Client: My target is a DUF4252 domain-containing protein from Flavobacteriaceae, possibly just one domain of it: MKKIISLIAILFITINTTAQIKEVSIDSKKNTKKTVRISNINLLGNLIGQLNKESNKDFYSMSYKDFKNTDQSDIKTFAIGNKETVKQYRDIMLTMILNKTNEKTIELEGNTISFKRKSNSIETLITNKDGKTSKMKWITKKHINILFPANKLN

My starting design is a 90-residue minibinder: SVEEFVGMIAKRLGLTPKEKQDLLDAAEALVKEDEDFFNDLIEFAEGLDQSPSAAERSAIKTYKKAIKKGYPEAGKRLFNAFMVVVKKAQ

Predicted starting complex, target first:
């Protein structure tokens, strides 16, 4: 009872301090602005992840094939935020791997992002504002470094 | 999970139900011994995406790692299941 409550409170504080939220809505249907692909990973014909940047704005998003709803082949996208938020997002996953943290949940641009670790890989569950859930398939530490390349973000 | 990984391979290569189950059982057995082998399953799938020979090299690397870590029987079982997949990819 006592330790679980304290852990939840700490996680909420951490989430609130690291997330960059409410800056810009990212909806590919609404947005006719140009986006540039920063990086991507495909596996056996499936988009595992693609980091996008708006051409004229410090704003990034993640596109992926939804592995929770396999009958739908649609690519899903969630907003991340500015470059600093992208680096914080990357570092959450790398820190989970380094510290062997099993799970972590953050709030990001109106979505609930739940990370789950298995060994050196991270699986991500995305719950949007409407409560609909999708899944980005697990990515390894190697994949994290490809998707969030230091030379383009640091 | 292992099941999602195996399902992705089985769908891409048209594995029979027996081939899929053999791969799943072998992969789960080795990952149960040492969770680190989950990353090797992902590497095998990356190899399949490149070429059958890349997948074969990954399968061999995984088997050698399993022997070194003390899991020769589970490692051999997974290697045999991987090679069935490699042959289907050729």
């Amino acid at each position: 009872m006592k330790k679980i409550i304290s852990l939840i409170a700490i996680l909420f504080i951490t989430i609130n301090t690291t997330a960059q939220i409410k800056e810009v809505s990212i909806d590919s249907k609404k947005n006719t602005k140009k986006t540039v692909r920063i990086s991507n990973i495909n596996l056996l014909g499936n988009l595992i992840g693609q980091l996008n940047k708006e051409s004229n704005k410090d704003f990034y998003s993640m596109s992926y094939k939804d592995f929770k709803n396999t009958d739908q082949s649609d690519i899903k996208t969630f907003a991340i935020g500015n470059k600093e938020t992208v680096k914080q997002y990357r570092d959450i996953m790398l820190t989970m791997i380094l510290n062997k943290t099993n799970e972590k949940t953050i709030e990001l641009e109106g979505n609930t992002i739940s990370f789950k670790r298995k060994s050196n890989s991270i699986e991500t569950l995305i719950t949007n504002k409407d409560g609909k859930t999708s899944k980005m398939k697990w990515i390894t530490k190697k994949h994290i470094n490809i998707l969030f390349p230091a030379n383009k973000l640091n | 999970s292992v099941e999602e990984f195996v399902g992705m391979i089985a769908k891409r290569l048209g594995l029979t139900p027996k081939e899929k189950q053999d791969l799943l059982d072998a992969a789960e057995a080795l990952v149960k011994e040492d969770e680190d082998f989950f990353n090797d399953l992902i590497e095998f799938a990356e190899g399949l995406d490149q070429s059958p020979s890349a997948a074969e090299r990954s399968a061999i690397k995984t088997y050698k790692k399993a022997i070194k870590k003390g899991y020769p029987e589970a490692g051999k079982r997974l290697f045999n299941a991987f090679m069935v997949v490699v042959k289907k990819a050729q």

How does it sit on the target?

Consultant: All the structures and outcomes here are computed, and none is measured. The binder docks through helices 1 and 3. On helix 1, E4 forms salt bridges with the target's K135 and K137, F5 rests on W138, and M8 lies against L43, L44, F67 and K137. R12 lies along the target's L44 and hydrogen-bonds to its backbone.

On helix 3, E35 and F38 lean on the target's K118, N39 hydrogen-bonds to S119, and I42 meets T140. A45, E46 and D49 gather around the target's L43, with E46 also reaching K142 and H143.

Client: Taking that as the baseline, would R12W be a gain or a loss for binding?

Consultant: A large predicted loss. The variant has no reliable docked position. Arginine offers the target's L44 both a flexible stalk to pack against and a hydrogen bond donor at its tip, and a rigid indole probably cannot supply both.

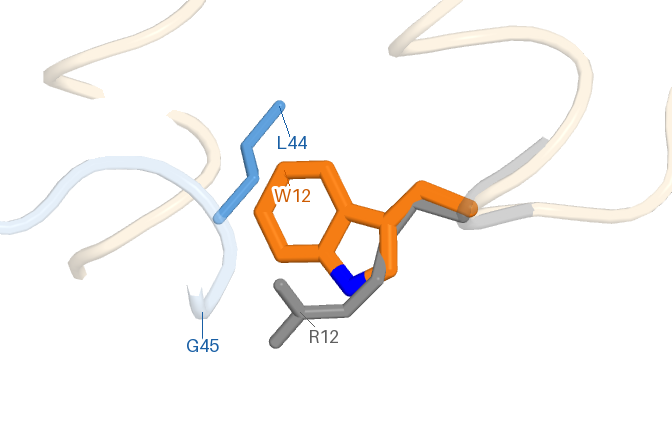
R12W on the baseline's pose near the target's L44 and G45, with the old side chain gray, the new one orange and target residues blue. These views use one predicted model apiece and draw its polar contacts as dashes; the text goes by what most predictions agree on, which may be fewer bonds.

Client: Is I9M with I42L likely to strengthen binding?

Consultant: No, it is predicted to weaken it greatly, leaving the docking uncertain. In the baseline, I9 only grazes the target's L44, while I42 sits against T140. Both replacements stay hydrophobic but lose isoleucine's branch near the backbone, so shape may matter, though either mutation could be responsible.

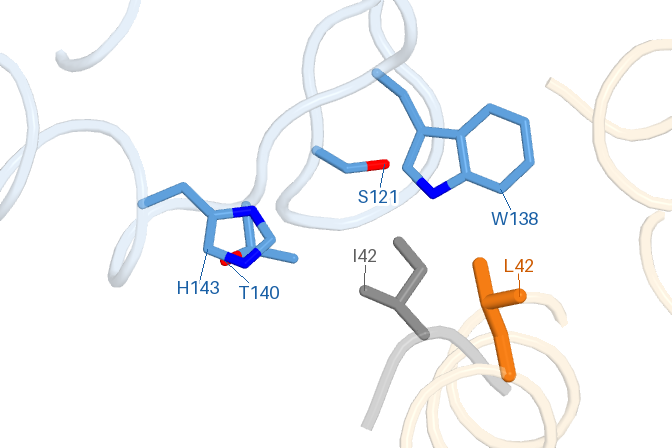
I42L on the baseline's pose, with the target's S121, W138, T140 and H143.

Client: How would you classify E35Q with D36E: enhancing, neutral or detrimental?

Consultant: Detrimental in the prediction, with no dependable placement. The baseline's E35 leans on the target's K118, and D36 just brushes S119 and N120. Removing a negative charge beside a lysine may cost attraction, but I can't separate that from lengthening residue 36.

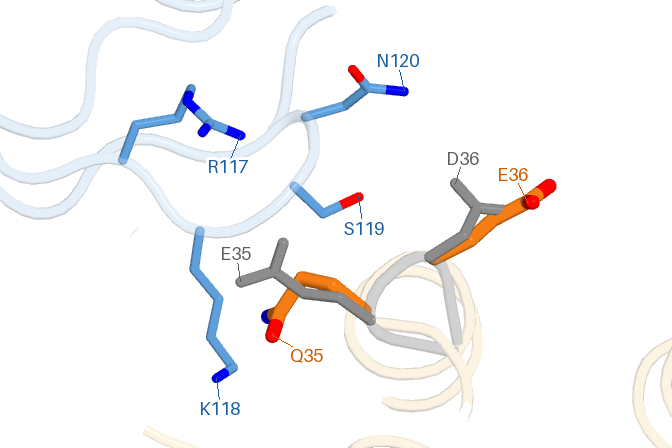
E35Q and D36E on the baseline's pose, beside the target's R117, K118, S119 and N120.

Client: Is the variant with E4Q and R12W better, worse or the same as the baseline?

Consultant: Far worse, as modelled, and it finds no convincing fit. E4Q removes the charge that pairs with the target's K135 and K137. But R12W is very damaging alone, so this says little about position 4.

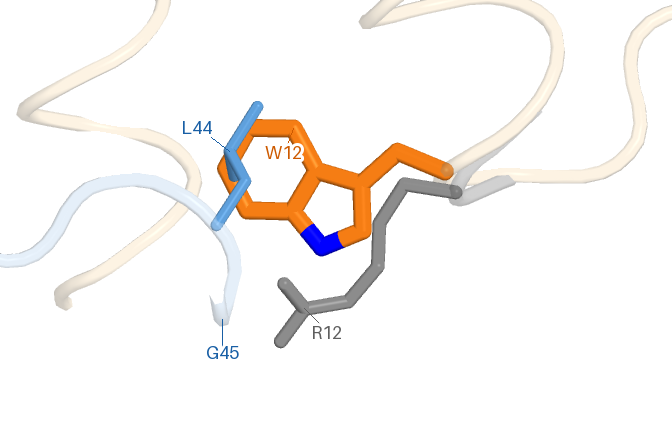
R12W on the baseline's pose, next to the target's L44 and G45.

Client: Would L13F with D36V be a gain or a loss?

Consultant: A predicted gain, and this becomes the baseline. L13 has no lasting contact with the target, whereas F13 reaches L44, and the binder's F5 now also meets L43. V36 skims the target's S119 and no longer brushes N120. Better cover for the target's leucines is a plausible cause, although neither mutation appears alone.

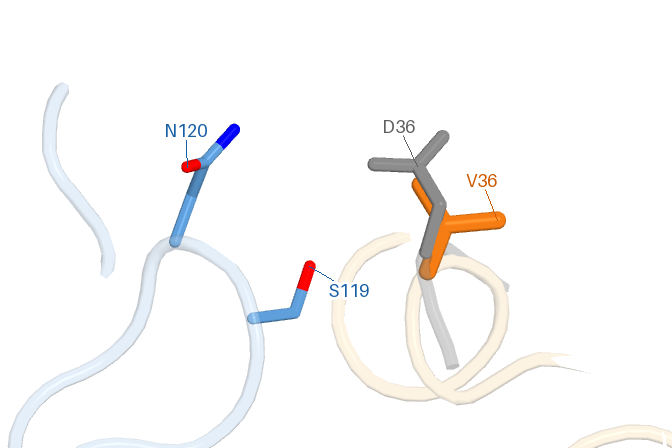
D36V beside the target's S119 and N120.

Client: Is S1K with R12L likely to strengthen binding?

Consultant: No, the predicted binding is much weaker and the placement unreliable. S1 only grazes the target's W138, while leucine at 12 cannot make arginine's hydrogen bond to the L44 backbone. That fits the R12W result, though the added lysine may contribute.

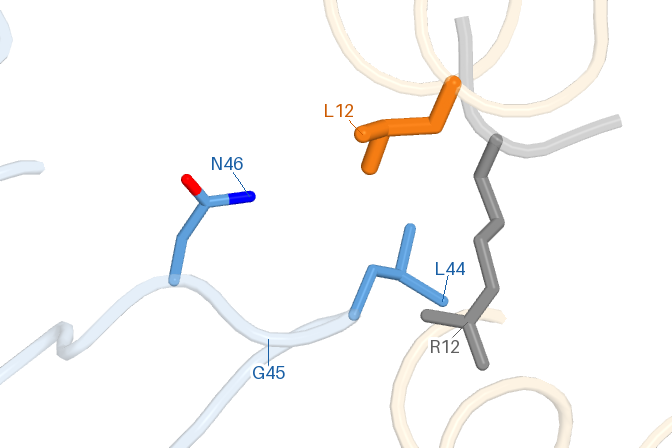
R12L near the target's L44, G45 and N46.

Client: Is N39D enhancing, neutral or detrimental?

Consultant: Strongly detrimental on this baseline, the prediction says, with no trustworthy docking. N39 hydrogen-bonds to the target's S119 and S121 and lies against N120. Aspartate is similar in size, but it adds a charge and cannot donate hydrogen bonds, which may upset this particular arrangement.

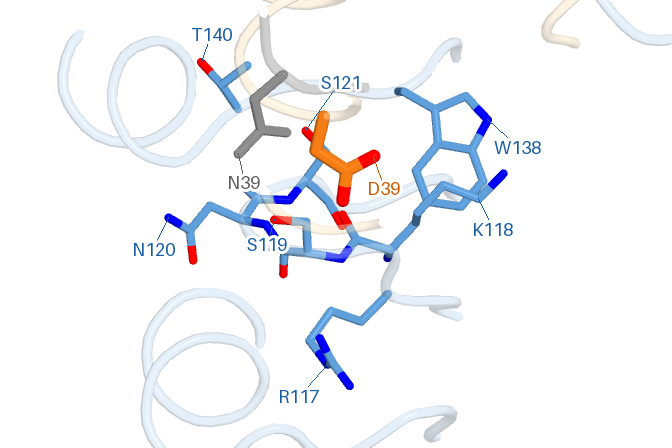
N39D on the baseline's pose, among the target's R117 to S121, W138 and T140.

Client: Is E35N better, worse or the same?

Consultant: Much worse in the prediction, again without a settled position. Asparagine is shorter than glutamate and uncharged, so it plausibly gives up both reach and attraction toward the target's K118.

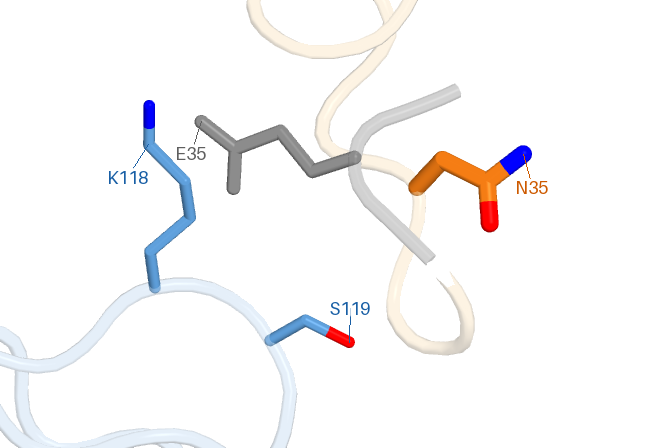
E35N on the baseline's pose, near the target's K118 and S119.

Client: Would S1D be a gain or a loss?

Consultant: A predicted gain, so it joins the baseline. Serine grazes the target's W138, and aspartate grazes both W138 and E123, which hardly explains the result. A negative charge at the start of a helix often stabilizes it, and that may help here.

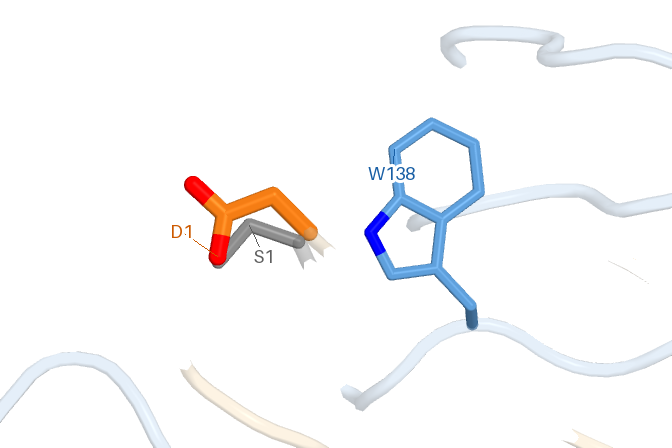
S1D beside the target's W138.

Client: Is M8L with N39D likely to strengthen binding?

Consultant: Yes, that is the prediction, and both carry forward. M8 touches the target's L43, L44, N46, F67 and K137, while L8 keeps just F67 and K137. D39 trades asparagine's hydrogen bond to S121 for bonds to S119 and N120, including the N120 backbone. The binder's E35 also settles against S119, though E46 loses its salt bridge to K142.

Client: How does that square with the earlier N39D variant?

Consultant: The setting differs, since both D1 and L8 are now present. Perhaps the shorter leucine lets the binder shift so that aspartate finds donors in the target's loop. Without M8L alone, I can't divide the credit.

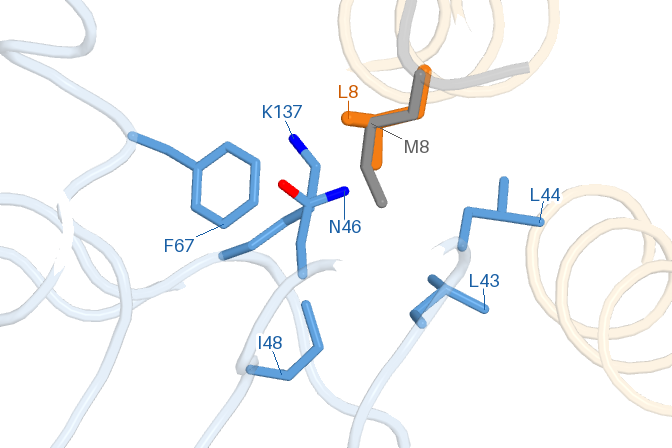
M8L among the target's L43, L44, N46, I48, F67 and K137.

Client: How would you classify V84T?

Consultant: Neutral for predicted affinity, so the baseline stands. Position 84 is on helix 5, where neither valine nor the similarly shaped threonine keeps contact with the target.

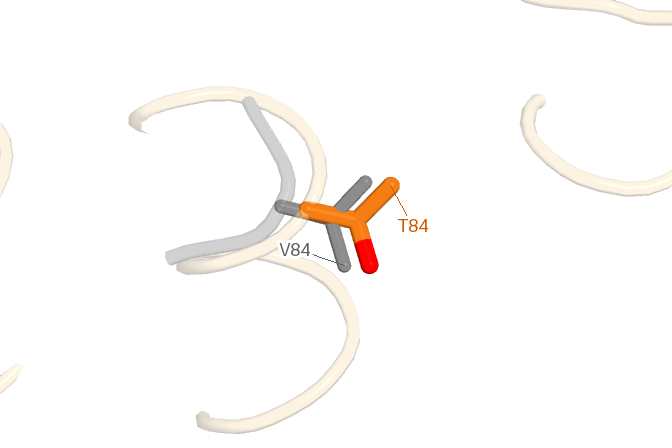
V84T, with no target residue close enough to draw.

Client: Is K65R with F79Y better, worse or the same?

Consultant: About the same in the prediction, and neither is kept. These conservative swaps on helices 4 and 5 don't engage the target before or after. The binder's E35 loses its packing against the target's S119, with no evident cost.

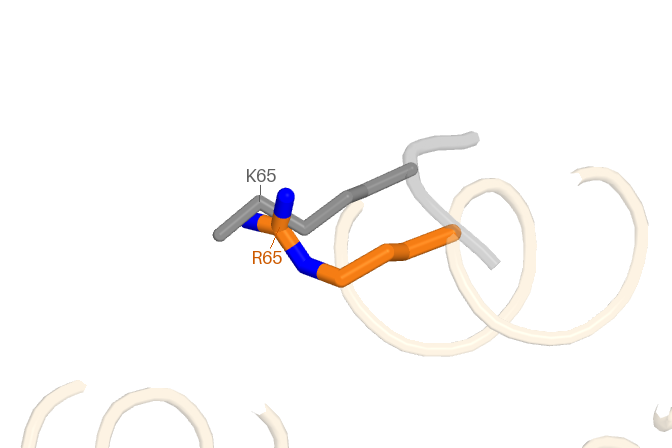
K65R, with no target residue near enough to show.

Client: Would E4D with M83Q be a gain or a loss?

Consultant: Neither, as computed, so the baseline is unchanged. The shorter D4 keeps the salt bridge to the target's K137, loses the one to K135, and remains near the like-charged E123. Residue 83, on helix 5, makes no steady contact in either form. The binder's R12 also loses its hydrogen bond to L44, so that bond alone may not explain the preference for arginine.

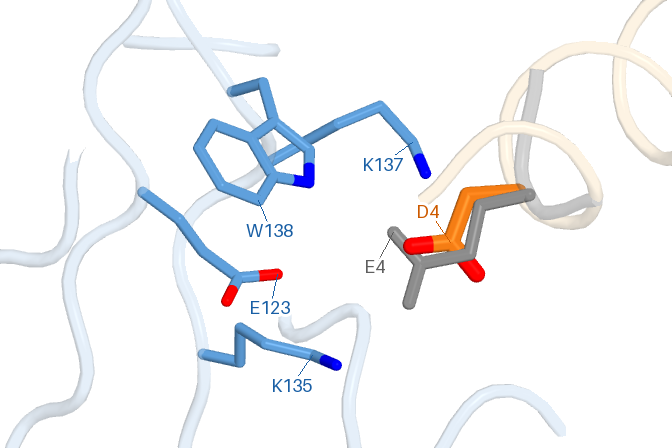
E4D with the target's E123, K135, K137 and W138.

Client: Is F5I with E73K likely to strengthen binding?

Consultant: No, it is expected to weaken it sharply. F5 lies against the target's L43, K137 and W138, and isoleucine holds none of them. The binder's R12 loses its bond to L44, although E46 regains K142. Residue 73 stays off the interface, so the missing aromatic ring is the likelier cause, but the charge reversal could contribute.

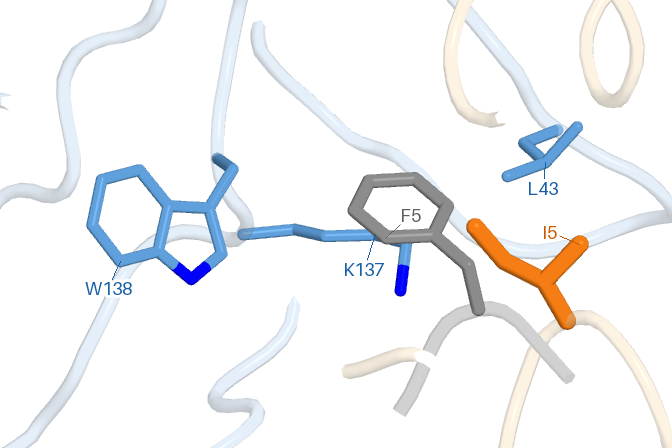
F5I near the target's L43, K137 and W138.

Client: Is M83Q on its own enhancing, neutral or detrimental?

Consultant: Predicted neutral, and not carried forward. Neither methionine nor glutamine engages the target from here. That suggests E4D is also roughly neutral in the earlier pair.

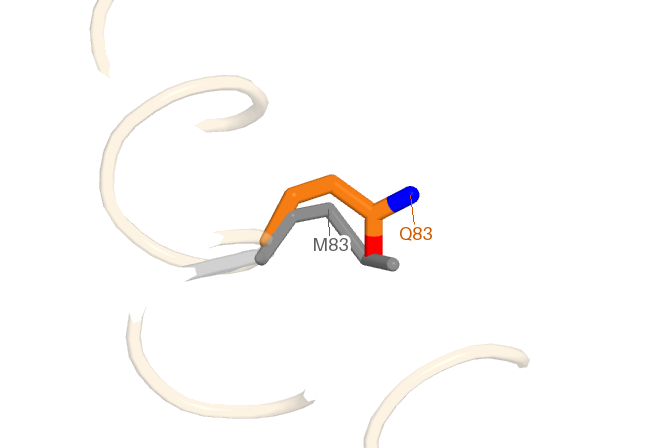
M83Q, with no target residue within drawing range.

Client: Is E35F better, worse or the same as the baseline?

Consultant: Far worse, as predicted. E35 lies against the target's K118 and S119 and hydrogen-bonds to the S119 backbone, whereas phenylalanine only skims S119. The binder's F38 also loses its packing on S121, and D39 its packing on N120. With the glutamine and asparagine variants, this suggests that the site prefers a long, negatively charged side chain.

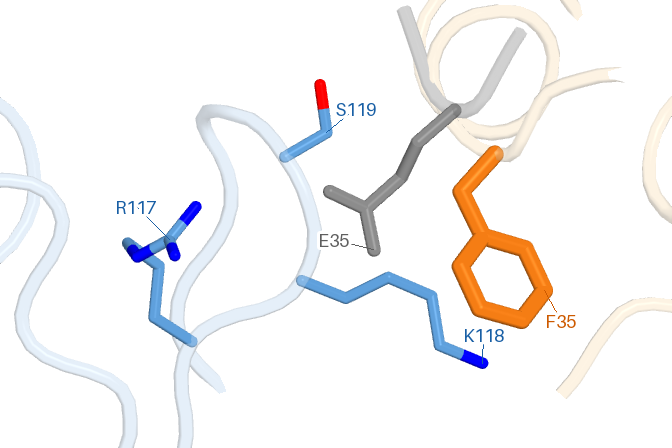
E35F beside the target's R117, K118 and S119.

Client: Which design comes out best overall?

Consultant: The one carrying S1D, M8L, L13F, D36V and N39D. It is predicted to bind far better than the start, and its modelled interface is confident. Its sequence is: DVEEFVGLIAKRFGLTPKEKQDLLDAAEALVKEDEVFFDDLIEFAEGLDQSPSAAERSAIKTYKKAIKKGYPEAGKRLFNAFMVVVKKAQ

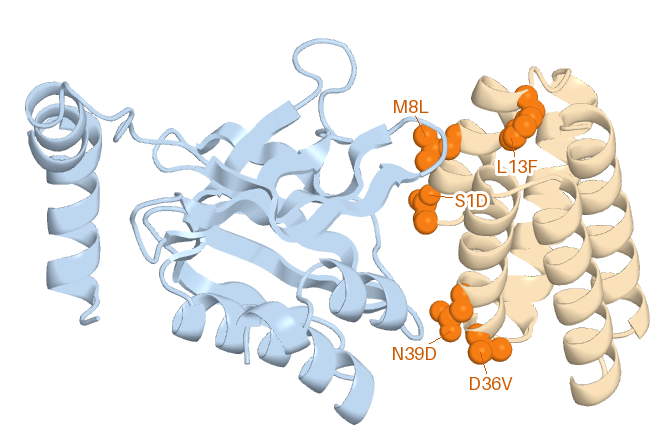
The final complex, with the target pale blue, the binder pale orange and the side chains that differ from the start as orange spheres.

Client: So what does this target want from a binder?

Consultant: The predictions favor hydrophobic cover from helix 1: aromatic F5 against the target's L43, K137 and W138, L8 against F67 and K137, and F13 against L44. They also favor arginine at 12 beside L44 and aspartate at 1. Either acid serves at 4, facing the target's K137.

On helix 3, they favor glutamate at 35 for the target's K118 and S119, with F38 against W138 and I42 against T140. Aspartate at 39 suits the target's S119 and N120, but is favored only in the design that also has D1 and L8. The binder's A45, E46 and D49 complete the interface at L43, H143 and L44, though their alternatives are unexplored.

The predictions argue against hydrophobic replacements at 12, uncharged ones at 35 and, less certainly, losing the ring at 5 or reshaping the isoleucines at 9 and 42. Mild changes on helices 4 and 5, away from the target, offer no predicted benefit.